Designing a small helical binder for a DUF1330 protein

An arginine juts from a helix of the target, a bacterial DUF1330 domain-containing protein. Beside it runs a low stretch of alanine and valine, with glutamines at one end and a lysine at the other. The structures and binding outcomes here are all predictions, with no affinity measurements behind them.

Target sequence: MSVLVLVQGNPKPDKAEILQQYQQVARAVIGKHGGQPVARGSGIGSLHGAHKWQVGIVIRFPDEASVRAWYADPDYQKVLPLRDQAYGEGELEITMFQE

Starting binder: GESKEELISAIRDAYRQLEELLEEAEENGVELSEGEEFFIYDMMDELRDILENPKYLDSEENREVFQLLVDVIRDFIAKRRAAQ

In silico complex, binder last:
């Protein structure tokens, strides 16, 4: 059964090039493991809760094993330092939901 | 990392191999999944874009990123060919 991965983040505005570098590799590894982006949007506010997310991305994977394979992939792991530079602590959440 | 010229050569080779996977699947009646087909076309678009704008590879940081991209594509190709 497919799994939805929700990516919610507040990327640092002065780190756009680093974010792009991270996303180019991340997108490829996600795709290698069968992830397909199904929605993307810019934040327009919060109806409830503490966070005002600026970016939302929804990615569909074939199953949970595929999500975990993406996240553990050494090529994805190599670009985590770029991700950490692009996002501050607590400014990125990546969560899984059974569809 | 690799020189700009070496990386451009690797990118062209990766593009050609992705094309070959599509051609071989068609010729041999091997079905690619929807996800595999999406990945192949998506990566071919990415590689074409950089070949059309190679100035991005003047930066060492961008060359390192694109080498990783090529490595991911090569791994996909190798695994796909082993499964055929």

The binder meets this surface with its second and fourth helices. From the second, Asp42 and Glu46 form salt bridges with the target's Arg27, while Phe39 and Met43 cover its Ala28. From the fourth, Val65, Leu68, Val72 and Phe76 follow the target helix from Gln21 to Lys32. Each mutant is made from the running best, initially this design, and compared with it. All swaps are in the binder.

What happens with F39L and L69N together? Predicted binding is much weaker. Binder Phe39 lies across the target's Ala28, Gly31 and Lys32, while Leu69 only grazes target Gln24 and Ala28. The mutant cannot be placed reliably on the target. A smaller side chain at 39 and a polar amide at 69 may both reduce nonpolar cover, but their effects cannot be separated.

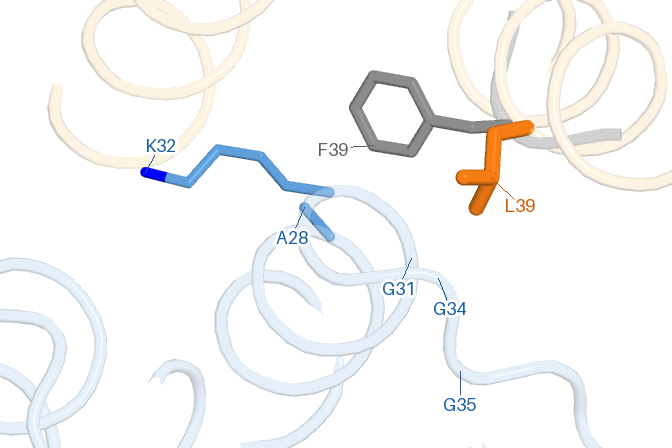
F39L is overlaid on the earlier pose near target Ala28, Gly31 and Lys32, with the old side chain gray, the new one orange and target residues blue. Here and below, any dashes link polar atoms that lie close in one sampled model; the text counts only contacts that most of the models share.

How does the pair V65E and F76W fare? It is predicted to be severely damaging. In the fourth helix, Val65 rests against target Gln21 and Phe76 against target Lys32. The mutant has no dependable binding mode, and either the new charge or the bulkier ring could be responsible.

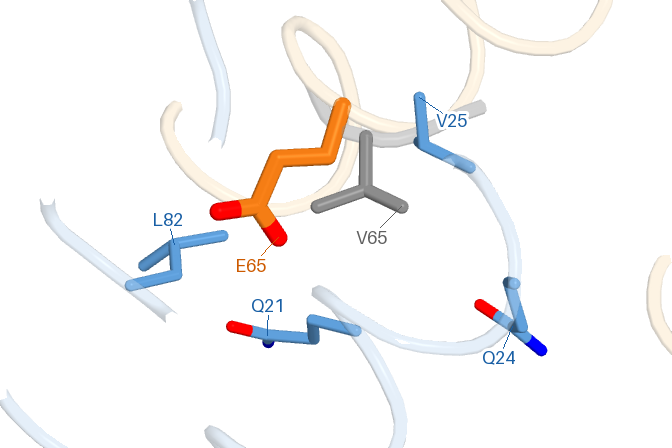
V65E is shown with target Gln21, Gln24 and Val25.

What does V65A do alone? It is predicted to destabilize the complex greatly, again leaving the binder's placement uncertain. Alanine lacks the methyl branches that valine presents to target Gln21. Although alanine suits a helix well, this position appears to need valine's shape.

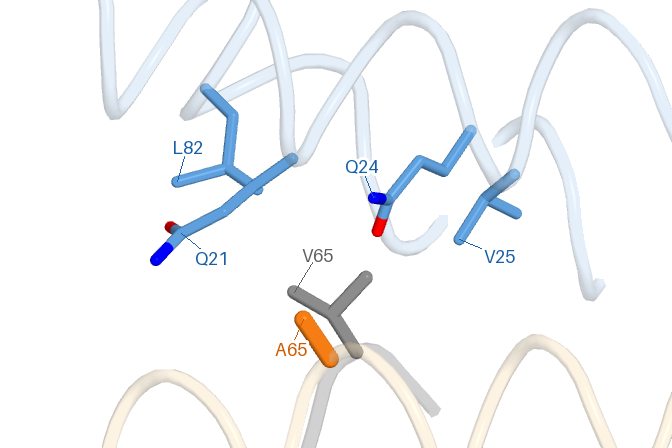
V65A is shown beside target Gln21, Gln24 and Val25.

What follows from F39D with V72W? The mutant underperforms badly in silico. Binder Val72 normally nestles among the target's Ala28, Val29, Lys32 and Asp75, where tryptophan may be too large. Aspartate at 39 would put a charge over the nonpolar Ala28 and Gly31 surface. No credible complex emerges to distinguish these explanations.

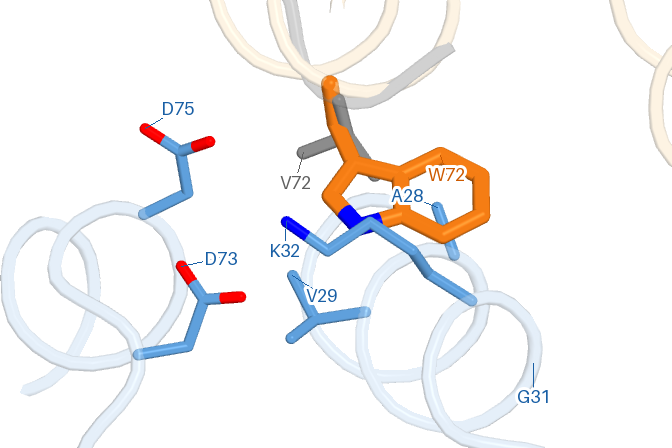
V72W is overlaid on the earlier pose among target Ala28, Val29, Lys32 and Asp75.

How does E61H affect the complex? Predicted binding is reduced. Glu61, in the binder's fourth helix, only brushes target Gln21, whereas histidine forms a hydrogen bond with it. The contacts do not explain the loss, and an added hydrogen bond is no guarantee of improvement.

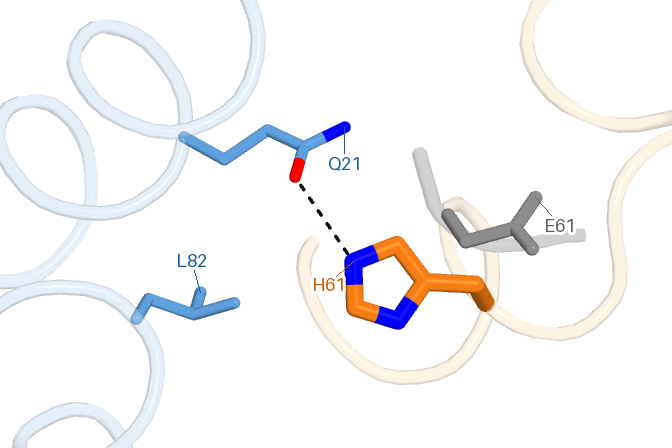
E61H is shown with target Gln21 and Leu82.

What comes of combining D42N and D71P? The pair is predicted to be highly damaging. Neutral asparagine gives up the salt bridge from Asp42 to target Arg27. Binder Asp71 has little contact to lose, but proline may distort the fourth helix, where Phe66 leaves target Gln24 and Val65 meets it instead. Both swaps are plausible causes.

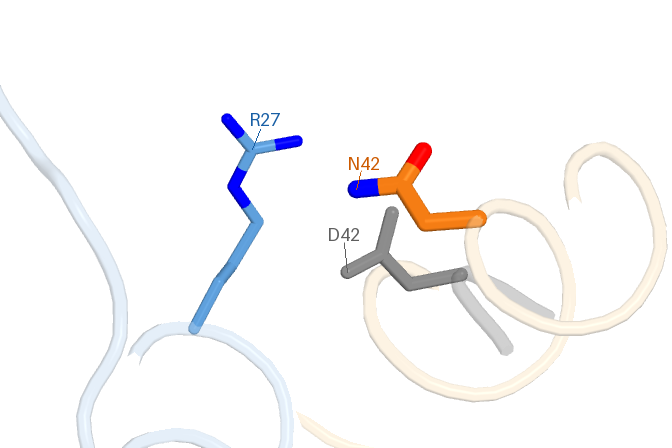
D42N is shown opposite target Arg27.

What is the effect of V65L with L68F? Predicted binding drops sharply. Binder Val65 and Leu68 sit on the target's Gln21 and Val25, respectively, and with both enlarged the binder finds no trustworthy placement. Crowding is a reasonable guess, though neither swap is tested alone.

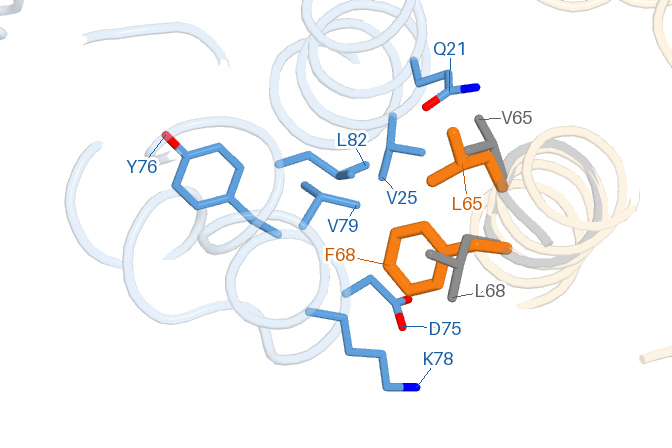
V65L and L68F are overlaid on the earlier pose near target Gln21, Val25 and Val79.

How do I77M and R80V fare? They are predicted to be tolerated, with no clear gain, so the running best stays. Neither of these fourth-helix positions engages the target before or after. Binder Phe38 loses contact with target Pro37, and Lys79 moves away from the like charge of target Lys32, changes that may be minor or may offset each other.

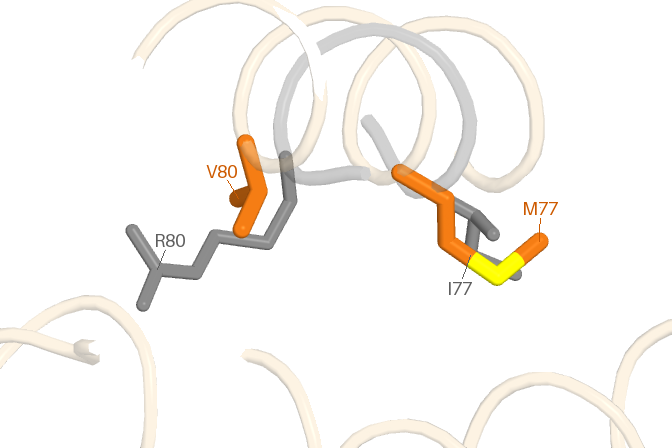
I77M and R80V are shown with no target residue close enough to draw.

What happens when G35P accompanies D49S? Predicted binding is improved, and this mutant becomes the running best. Gly35, early in the binder's second helix, only skims target Gln36. Proline instead rests against target Gly34 in a loop, and binder Phe38 gains contact with Gln36. Proline often suits the start of a helix and may steady this one. Position 49 makes no lasting target contact either way, so proline is the likelier contributor, though unproven.

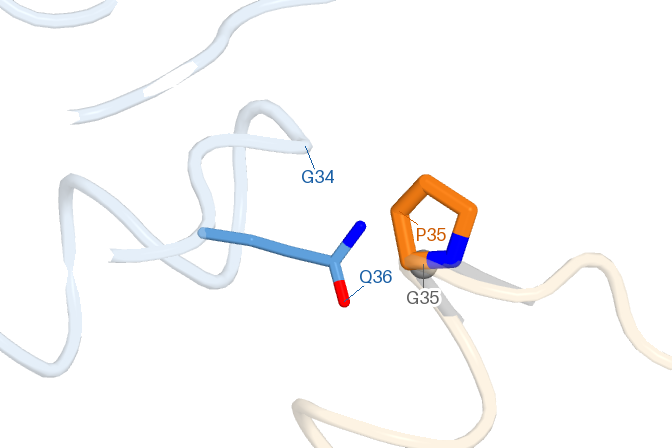
G35P is shown with target Gly34 and Gln36.

What does V72L do to this design? It is predicted to destabilize the complex substantially. Leucine reaches the same target residues as valine: Ala28, Val29, Lys32 and Asp75. However, binder Asp75 loses its salt bridge to target Lys32, and Phe76 loses contact with that lysine. The longer side chain probably wedges the surfaces apart, which also fits the tryptophan mutant.

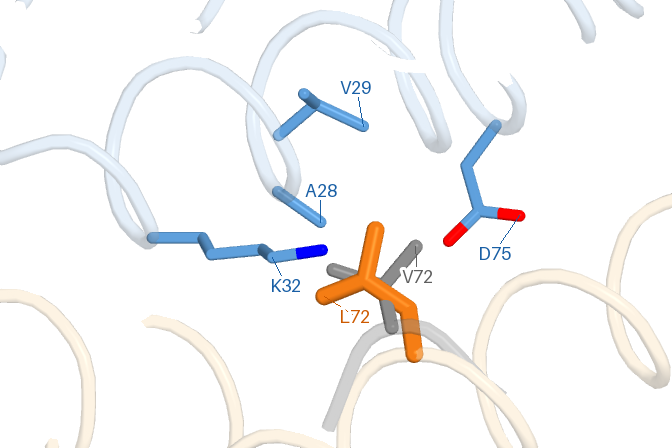
V72L is shown among target Ala28, Val29, Lys32 and Asp75.

Does S59N make a difference? Predicted binding is essentially unchanged, and the swap is not kept. Position 59 lies in a binder loop, where neither small polar side chain holds on to the target.

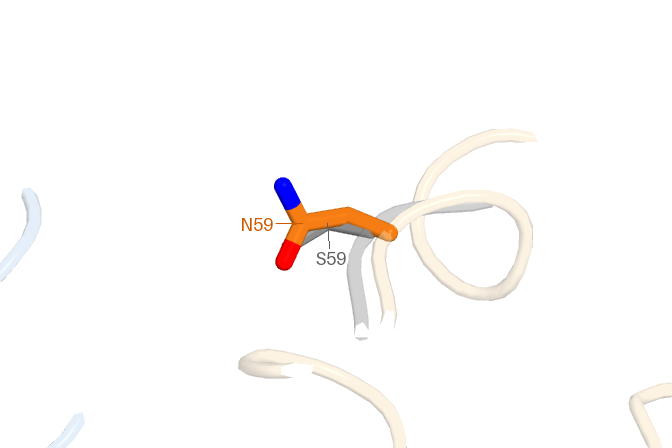
S59N is shown without any target residue in drawing range.

How does L69I compare? It outperforms the running best in silico and takes its place, keeping G35P and D49S. Where leucine only grazes the target, isoleucine fits against its Gln24, Val25 and Ala28. Binder Val65 and Tyr56 also settle against Gln24, which gains a hydrogen bond from Tyr56 and loses the one from Glu46. Because the two side chains are isomers, the benefit likely comes from shape, with branching near the backbone suiting this shallow surface.

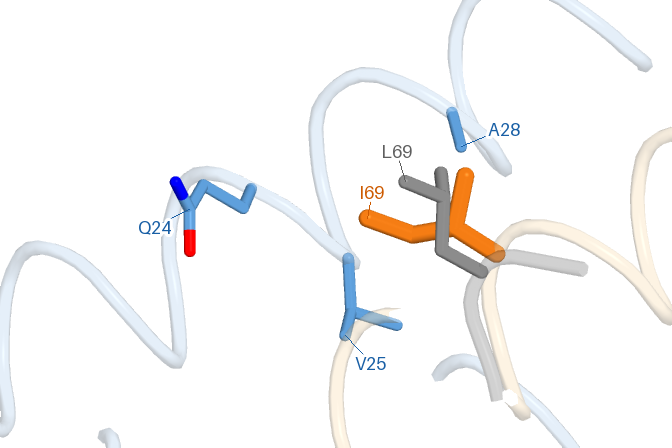
L69I is shown against target Gln24, Val25 and Ala28.

What results from D42S with F66L? Predicted binding is weaker. Serine, short and uncharged, loses the salt bridge to target Arg27. In the fourth helix, leucine hardly reaches target Gln24, which Phe66 covered, and binder Tyr56 no longer lies against that glutamine. Either loss could account for the decline.

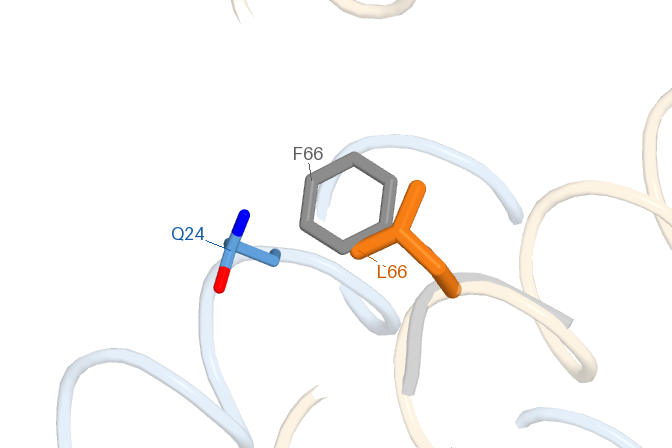
F66L is shown beside target Gln24.

What about D42Q together with L68F? The mutant underperforms by a wide margin in silico. Glutamine makes only glancing contact with target Arg27 and Gly31, in place of the salt bridge. Phenylalanine keeps contact with target Val25 and reaches target Asp75, but binder Ile69 comes off Val25 and Ala28, and Val72 comes off Val29. The ring may prop the fourth helix away, although the missing charge could matter as much.

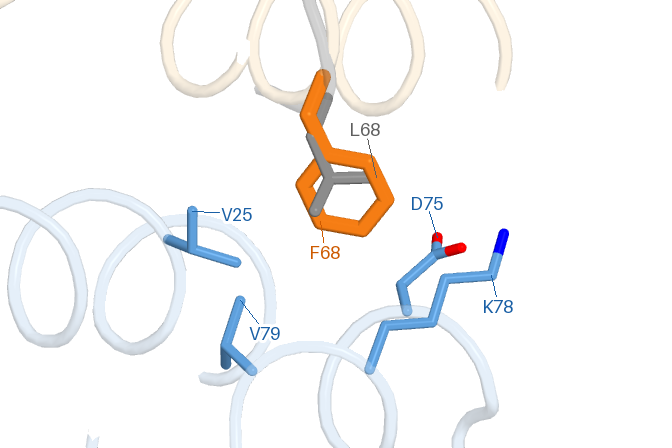
L68F is shown with target Val25, Asp75, Lys78 and Val79.

How does the binder respond to M43A and F76L? Predicted binding is greatly reduced, and no convincing arrangement of the complex remains. Binder Met43 normally covers target Ala28, and Phe76 lies along target Lys32. Both swaps remove nonpolar surface, which may leave gaps, but their shares of the loss are unknown.

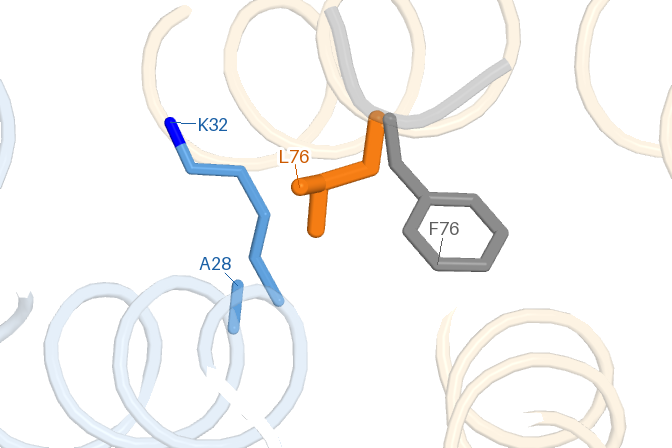
F76L is overlaid on the earlier pose near target Ala28 and Lys32.

What do I50V and Y56E change? The pair is predicted to be tolerated without benefit, and is not carried forward. Position 50 stays clear of the target. In the third helix, glutamate gives up tyrosine's close fit to target Gln20 and Gln24 and its hydrogen bond to Gln24. Binder Phe66 also leaves Gln24, and Ile69 leaves target Val25. Glu46 regains its hydrogen bond to Gln24 and binder Asp75 rests against target Lys32, perhaps compensating.

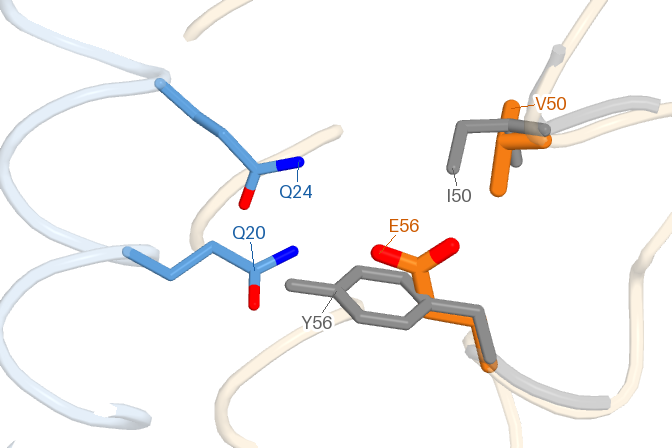
Y56E and I50V are shown with target Gln20 and Gln24.

What does F39A do on its own? It is predicted to be very damaging. Alanine retains contact with target Gly31 but cannot span Ala28 and Lys32. Binder Met43 slips off Ala28, and Tyr56 and Val65 no longer lie against target Gln24. Binder Asp75 leans on target Lys32 but also nears the like charge of target Asp75. The broad ring seems to seat the whole interface, consistent with the leucine and aspartate mutants.

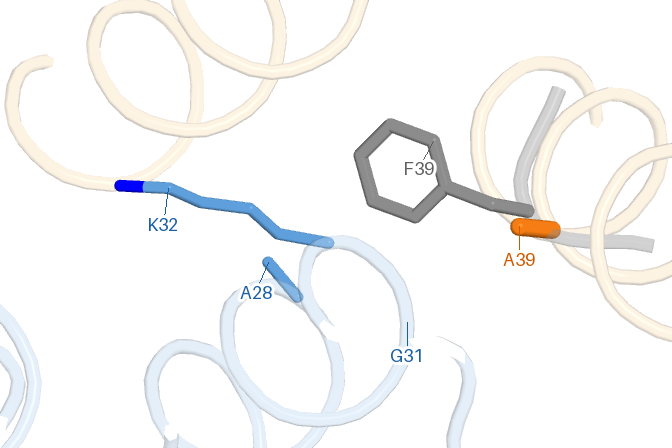
F39A is shown over target Ala28, Gly31 and Lys32.

The best design overall carries G35P, D49S and L69I. Its predicted binding is much stronger than that of the starting binder, and its interface is modelled with confidence.

Final binder: GESKEELISAIRDAYRQLEELLEEAEENGVELSEPEEFFIYDMMDELRSILENPKYLDSEENREVFQLIVDVIRDFIAKRRAAQ

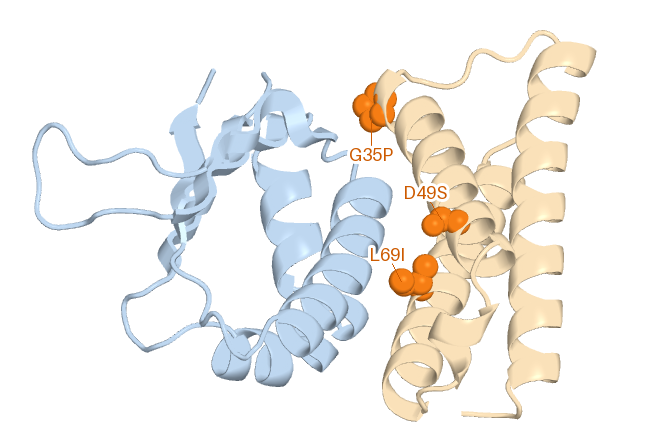
The final complex shows the target in pale blue, the binder in pale orange and the side chains that differ from the start as orange spheres.

The predictions favor a closely fitted nonpolar face along the target's helix. They call for a broad aromatic ring at binder position 39, over target Ala28, Gly31 and Lys32, and for compact, branched side chains along the fourth helix: valine at 65, isoleucine at 69 and valine at 72. Shrinking 39 or 65, or lengthening 72, is predicted to be costly even as a single swap.

Evidence from paired swaps is less certain, but it favors Met43, Phe66, Leu68 and Phe76 around that core, proline at 35 beside the target loop, and a negative charge at 42 facing target Arg27. Every mutant lacking that charge underperforms in silico, though each carries another swap. Positions 50, 56, 59, 77 and 80 accept the replacements tried. The predictions argue against extra bulk where the helices meet, proline within the fourth helix, and judging a design by a new hydrogen bond alone.